# Mutating a nanobody against a bacterial DUF3052 domain-containing protein

Target, a DUF3052 domain-containing protein: MAGYSGTPLLKKLGIKPDYKILFVNEPDHYQSLLGEFPEGVQLVSQTHPDLIDFIHVFCKIEEELHNLFPPLKEKLDKNGSIWVSWIKKASKNYEATFPESEVRTLGLNLGLVDVKVCAVDEDWSGLKFVYRIEDRK

Starting nanobody, numbered sequentially along the chain: EVQLVESGGGLVQPGGSLRLSCAASGFDFRIYWMSWVRQAPGKGLEWIGRIDVLESTEYNPSLQSLVTISRDNSKNTLYLQMNSLRAEDTATYYCARIDYPRQVMDYWGQGTTVTVSS

Predicted starting complex, target first:
Amino acid sequence: MAGYSGTPLLKKLGIKPDYKILFVNEPDHYQSLLGEFPEGVQLVSQTHPDLIDFIHVFCKIEEELHNLFPPLKEKLDKNGSIWVSWIKKASKNYEATFPESEVRTLGLNLGLVDVKVCAVDEDWSGLKFVYRIEDRK
Amino acid sequence: EVQLVESGGGLVQPGGSLRLSCAASGFDFRIYWMSWVRQAPGKGLEWIGRIDVLESTEYNPSLQSLVTISRDNSKNTLYLQMNSLRAEDTATYYCARIDYPRQVMDYWGQGTTVTVSS
């Protein structure tokens, strides 16, 4: 409910035209939250051979976070972004099992930097990571 | 309970091919990295390779031309394809689950034996 500031979720996440995008463990209603994609966006599978412009992974438990985030980072285009979502403390539907700080620490340890946080919906928050500027070439 | 059961071993002639399977249960196979390891008679463990949750693989450089690791998440099954087998490939072959953050193989199967002999 109090998840949007009047800006569509798609824009908050930074999904742009012609992106190859990958969703992992997304909730069933996630695509309805996003609405229509910009022109040329391609939803790709996790085995897609090319690097990916935008990744959003949803993790309910620490095992998912620690087993999924590292290999997904390796699939990320150097100019792309990866959003990692976890269950909010305030969620009424799911138990929060790890805090935002664990997501941030793992992303930093993987060599990324966190640049933005937003609520995805009433249950999920997300943290946006990008490569550090010096690692983009 | 976590279980890994290898199968597909047996006697194969030199130059032959064999595909091993590892049936996984008791955990969410989709989100775990998996590995193959072998042990020749009287020898130590030799790492063959690993496959991550995105099906990206890494192999022991000495074996990478001989082996291919794959997975089928719909069947909770890990595979090892071996080609151009030689007598020195005679070993017990184990699959193992990787705890990636701790860099350890935390659960192992009982192994399946491959004998390369004429």
């Amino acid at each position: 409910m109090a998840g949007y500031s009047g800006t569509p979720l798609l824009k908050k996440l930074g999904i742009k035209p012609d992106y190859k995008i990958l969703f992992v463990n997304e909730p069933d209603h996630y695509q309805s939250l996003l609405g229509e994609f910009p022109e040329g966006v391609q939803l790709v599978s996790q085995t897609h051979p090319d690097l990916i412009d935008f990744i959003h992974v949803f993790c309910k438990i620490e095992e998912e976070l620690h087993n999924l985030f590292p290999p997904l980072k390796e699939k990320l285009d150097k100019n792309g972004s990866i959003w990692v979502s976890w269950i909010k403390k305030a969620s009424k539907n799911y138990e929060a099992t790890f805090p935002e700080s664990e997501v941030r620490t793992l992303g930093l340890n993987l060599g990324l930097v966190d640049v933005k946080v937003c609520a995805v919906d009433e249950d999920w928050s997300g943290l946006k990571f990008v490569y550090r500027i010096e690692d983009r070439k | 309970e976590v279980q890994l059961v290898e199968s597909g071993g047996g006697l194969v002639q030199p130059g032959g091919s064999l595909r091993l399977s590892c049936a996984a249960s008791g955990f969410d196979f989709r989100i775990y990295w998996m590995s193959w390891v072998r042990q020749a008679p009287g020898k130590g463990l030799e790492w063959i390779g690993r496959i991550d949750v995105l099906e990206s693989t890494e192999y022991n450089p000495s074996l990478q031309s001989l082996v291919t690791i794959s997975r089928d998440n719909s069947k909770n099954t890990l595979y090892l394809q071996m080609n151009s087998l030689r007598a020195e490939d005679t070993a017990t072959y184990y699959c193992a689950r990787i705890d990636y953050p701790r860099q350890v193989m935390d659960y192992w199967g009982q192994g399946t034996t491959v004998t390369v002999s004429s």

All structures, and all verdicts on whether a mutation strengthened, weakened or preserved binding, were computed rather than measured.

## Mutant 1: Y32R and P101S

Modeling suggested that, with Y32R and P101S, the binder lost affinity relative to the starting nanobody, which remained the baseline. Binder Tyr32 had hydrogen-bonded to target Glu63, and binder Pro101 had rested against target His66. The mutant could not be placed reliably, and neither mutation could be blamed alone.

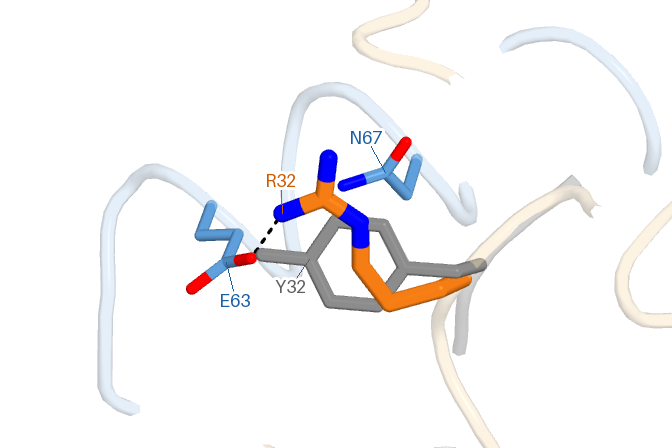
Y32R beside target Glu63 and Asn67, with the old side chain gray, the new one orange and target residues blue. These views use one predicted model apiece and draw its polar contacts as dashes; only those that persist from model to model count as bonds in the text.

## Mutant 2: D52I

Under D52I, predicted affinity fell sharply. Asp52, in the binder's CDR2 loop, had packed against target Pro71. Although isoleucine is a plausible partner for a proline ring, no dependable complex emerged, suggesting that aspartate's compactness or polarity mattered.

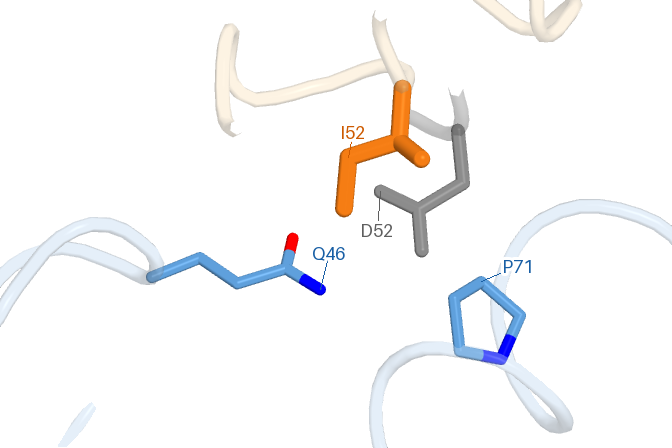
D52I beside target Gln46 and Pro71.

## Mutant 3: I31F and E55D

When I31F and E55D were introduced, modeled binding declined. Binder Ile31 had touched target Glu63 and Glu64, and binder Glu55 had touched target Thr47. The phenyl ring may have crowded the target helix, but the pose was uncertain and the two effects were inseparable.

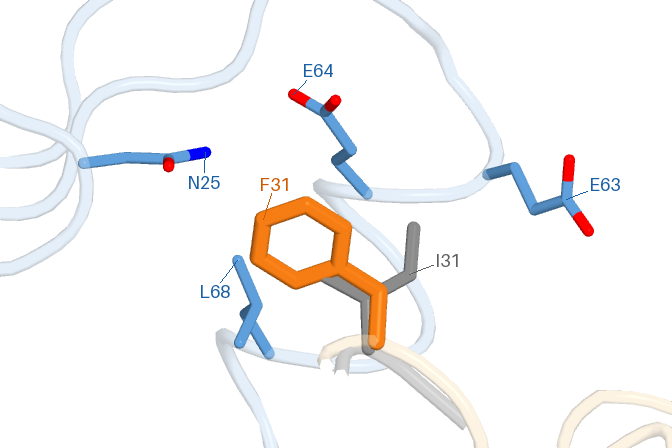
I31F among target Asn25, Glu63, Glu64 and Leu68.

## Mutant 4: E55G and Y100L

Together, E55G and Y100L appeared favorable to predicted binding, and both entered the baseline. Binder Gly55 gave up the contact with target Thr47, while binder Leu100 lay against target Asn67 instead of Pro70. The binder's Trp33 and Val53 also settled against that asparagine, which perhaps outweighed the loss of its Tyr32 hydrogen bond.

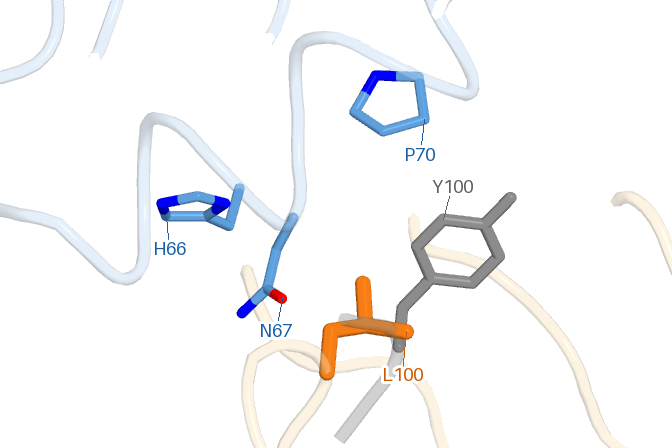
Y100L near target His66, Asn67 and Pro70.

## Mutant 5: L54G

L54G was predicted to bind far more loosely than the baseline. Binder Leu54 had touched target Gln46, Pro71, Leu72 and Lys75. Glycine has no side chain to cover that patch, which probably explains why no convincing pose was found.

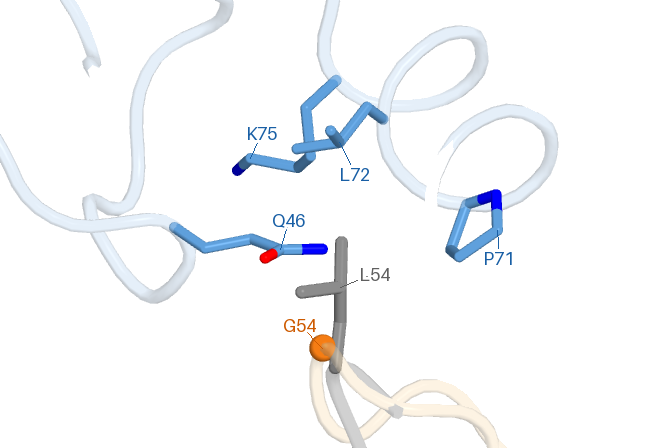
L54G facing target Gln46, Pro71, Leu72 and Lys75.

## Mutant 6: I31T and P101L

Modeling suggested that, with I31T and P101L, the binder gained affinity, and both were kept. Binder Thr31 preserved a backbone hydrogen bond to target Asn67 and added contact with target Leu68. The binder's longer Leu101 reached target Glu62 as well as His66, and its Arg102 formed a salt bridge with target Glu63. Broader coverage of the helix may have produced the joint gain.

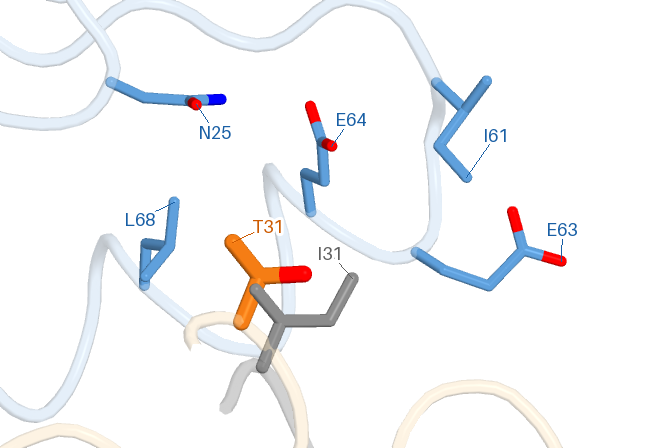
I31T among target Asn25, Ile61, Glu63, Glu64 and Leu68.

## Mutant 7: R30N and L54I

Under R30N and L54I, computed affinity held steady, and the baseline was unchanged. Unlike leucine, binder Ile54 did not touch target Gln46, which instead made backbone hydrogen bonds with binder Asn30 and Val53. Loss of the binder's Arg102 salt bridge may have offset these gains.

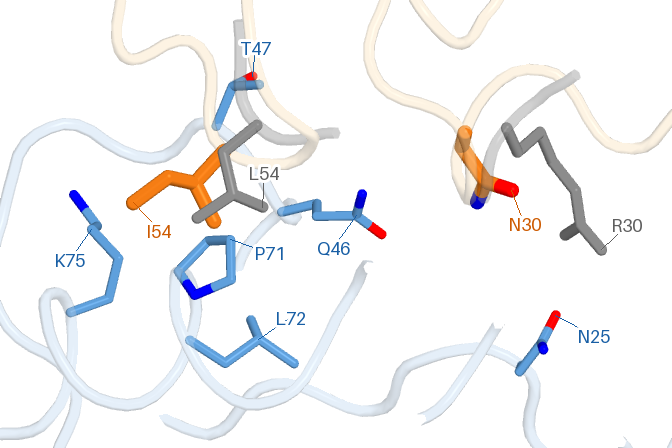
L54I and R30N with target Asn25, Gln46, Thr47, Pro71, Leu72 and Lys75.

## Mutant 8: T31K, Y32T and L100T

When T31K, Y32T and L100T were introduced, predicted binding declined steeply. The replaced residues had together covered target Glu63, Glu64, Asn67 and Leu68. No reliable pose remained, so any attraction between lysine and the acidic helix apparently failed to compensate.

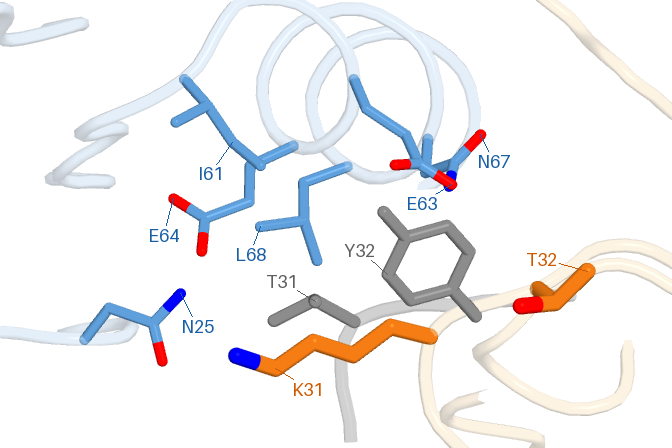
T31K and Y32T near target Glu63, Glu64, Asn67 and Leu68.

## Mutant 9: R30T

R30T appeared unfavorable to modeled binding and was not kept. Binder Arg30 had only grazed target Asn25, and threonine made no lasting contact. So small a difference did not explain the decline.

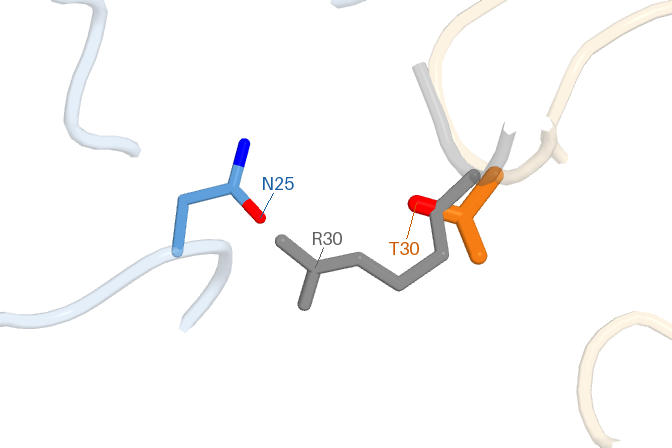
R30T beside target Asn25.

## Mutant 10: D28K

D28K was expected to bind much more weakly than the baseline. Binder Asp28 had sat near the similarly charged target Glu64, so charge alone would have favored lysine. Yet the mutant had no trustworthy pose, and the contacts offered no reason.

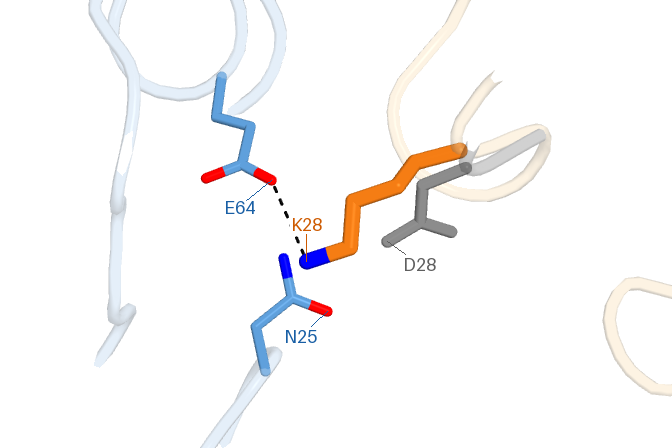
D28K near target Asn25 and Glu64.

## Mutant 11: L54T

Modeling suggested that, with L54T, the binder gained affinity, making this the new baseline. Binder Thr54 still touched target Pro71 and Lys75 but released target Leu72 and Gln46, and the latter formed backbone hydrogen bonds with binder Arg30 and Val53. The binder's Arg102 salt bridge was lost. Isoleucine had accompanied a similar exchange without a gain, so threonine's smaller size or hydroxyl may have helped.

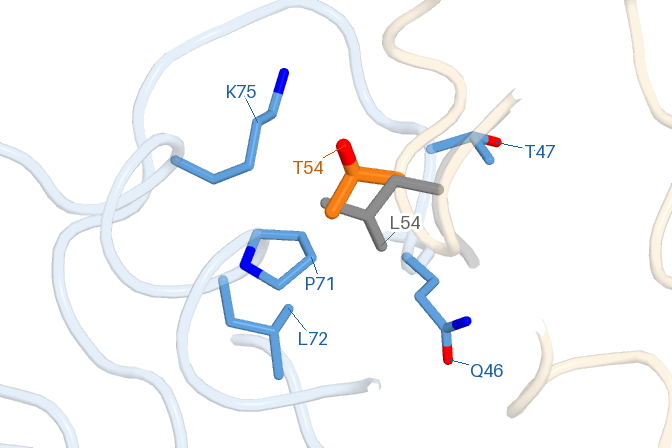
L54T facing target Gln46, Thr47, Pro71, Leu72 and Lys75.

## Mutant 12: D28K

Under D28K, now alongside binder Thr54, predicted affinity dropped sharply. Binder Asp28 had merely brushed target Asn25 in this baseline. The lysine mutant could not be positioned with confidence, leaving the loss unexplained.

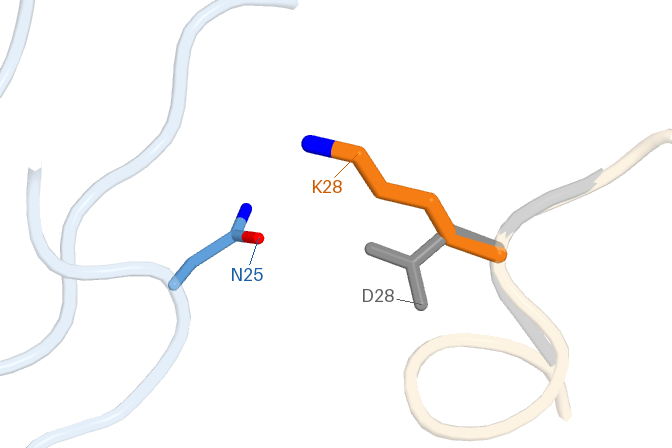
D28K near target Asn25, with the mutant overlaid on the baseline pose.

## Mutant 13: Y32V and D52Y

When Y32V and D52Y were introduced, computed binding declined greatly, with no credible complex. Valine could not reproduce the hydrogen bond that binder Tyr32 was again making to target Glu63, and tyrosine may have been too bulky beside target Pro71. Either mutation could have been responsible.

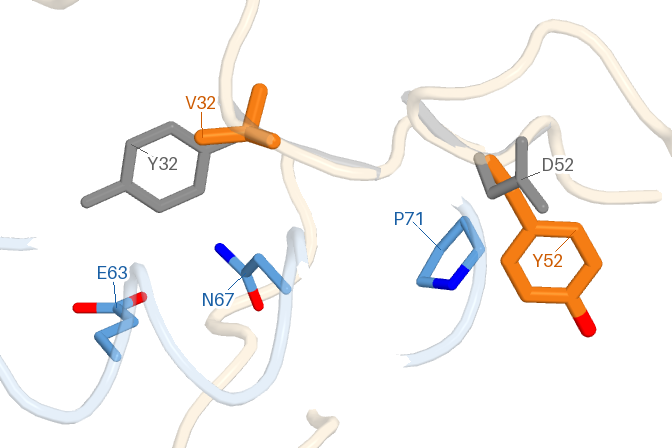
D52Y and Y32V overlaid on the baseline pose, near target Glu63, Asn67 and Pro71.

## Mutant 14: D52F

D52F appeared highly unfavorable to predicted binding. No reliable arrangement replaced the contact between binder Asp52 and target Pro71. Isoleucine, tyrosine and phenylalanine all added bulk and removed a charge, so either property might have mattered.

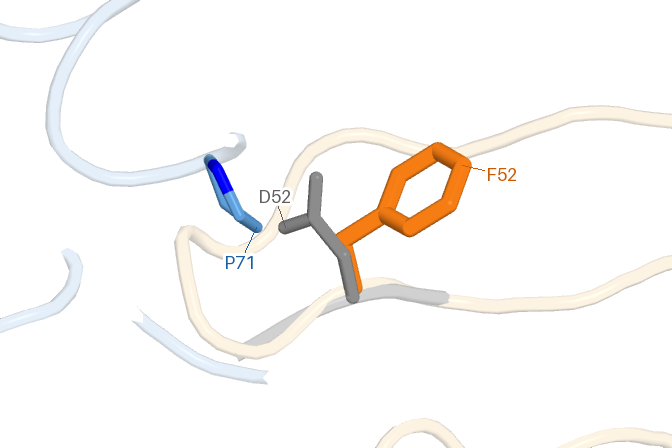
D52F overlaid on the baseline pose, beside target Pro71.

## Mutant 15: R30T, T31V and L100Y

The combination of R30T, T31V and L100Y was predicted to bind more tightly and became the baseline. Binder Thr30 and Val31 preserved backbone hydrogen bonds to target Gln46 and Asn67, respectively, while binder Tyr100 added one to that asparagine. The new bond may have helped, but no mutation was isolated, and R30T alone had fared worse in an earlier background.

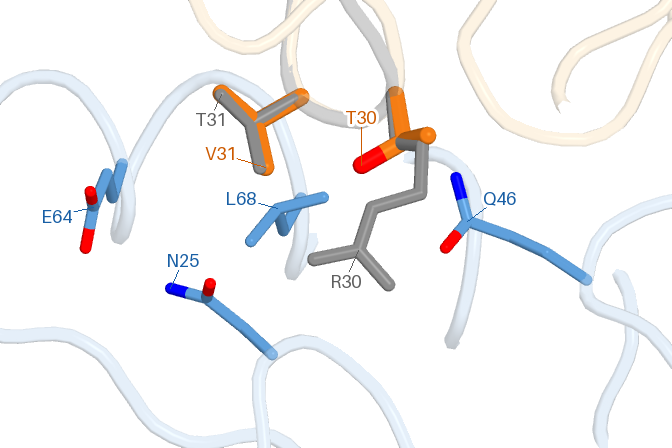
T31V and R30T among target Asn25, Gln46, Glu64 and Leu68.

## Mutant 16: D28K

Modeling suggested that, with D28K in this baseline, the binder gained affinity, and the mutation was carried forward. Binder Lys28 hydrogen-bonded to target Asn25, which aspartate had scarcely reached. Given the earlier large losses, the benefit presumably depended on one or more of the three mutations just acquired.

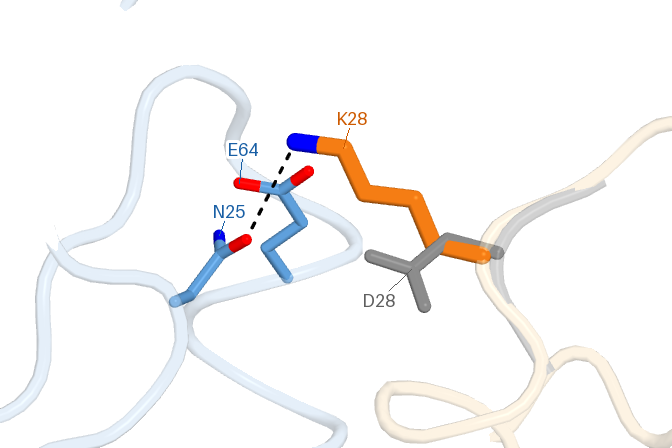
D28K beside target Asn25 and Glu64.

## Mutant 17: T54L

Under T54L, predicted affinity fell steeply. Binder Leu54 again pressed on target Gln46, and the binder's Lys28, Thr30 and Tyr32 lost their hydrogen bonds to target Asn25, Gln46 and Glu63. The larger side chain seemingly shifted how CDR1 sat, a cost that a new salt bridge from binder Lys28 to target Glu64 did not repay.

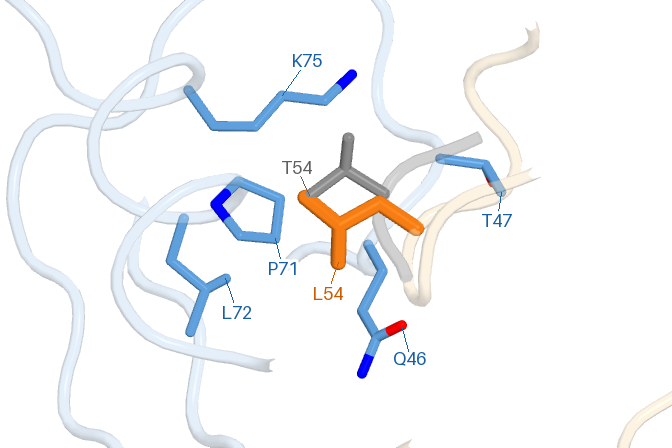
T54L facing target Gln46, Thr47, Pro71, Leu72 and Lys75.

## Mutant 18: K28H and G55L

When K28H and G55L were introduced, modeled binding declined sharply. Binder His28 lacked the hydrogen bond to target Asn25 and only skimmed target Glu64. Binder Leu55 packed against target Thr47, but the binder's Thr30 hydrogen bond and its Tyr32 and Asp52 packing disappeared, suggesting a wider disturbance from either or both mutations.

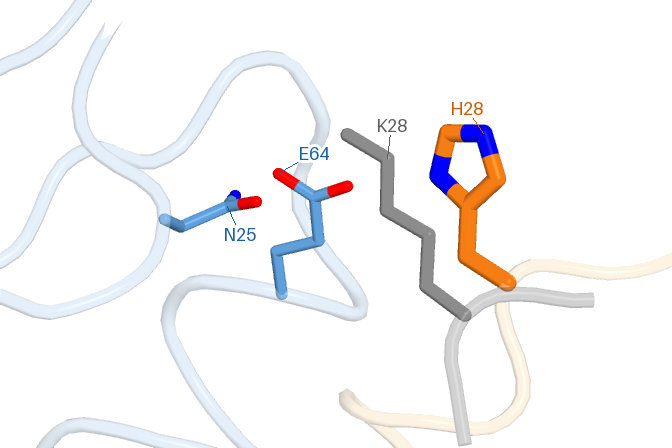
K28H near target Asn25 and Glu64.

## The resulting design

Mutant 16 was the best overall, with a confidently modeled interface and predicted binding far better than at the start. It carried D28K, R30T, I31V, L54T, E55G and P101L.

Final sequence: EVQLVESGGGLVQPGGSLRLSCAASGFKFTVYWMSWVRQAPGKGLEWIGRIDVTGSTEYNPSLQSLVTISRDNSKNTLYLQMNSLRAEDTATYYCARIDYLRQVMDYWGQGTTVTVSS

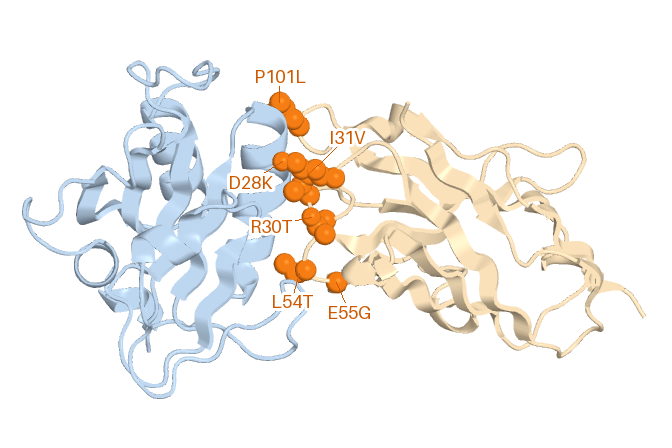
The final complex, with the target pale blue, the binder pale orange and side chains differing from the start as orange spheres.

The predictions favored a binder that covered the target's helical surface from Glu62 to Lys75 and hydrogen-bonded to its loop residues Asn25 and Gln46. Target Asn67 was central, bonding with binder Val31, Trp33 and Tyr100. Nearby, binder Tyr32 offered a ring and a hydrogen bond to target Glu63, and the nonpolar binder Leu101 spanned target Glu62 and His66.

In the binder's CDR2, the models preferred small residues around Val53: aspartate at 52, threonine at 54 and, though never tested alone, glycine at 55. In its CDR1, they favored a compact, branched side chain at 31, and lysine at 28 only once Thr30, Val31 and Tyr100 were present. They disfavored bulky hydrophobic residues at binder position 52, and either glycine or a return to leucine at 54. Large residues at 31 and replacements of Tyr32 also fared poorly, although only in combination with other mutations were they examined.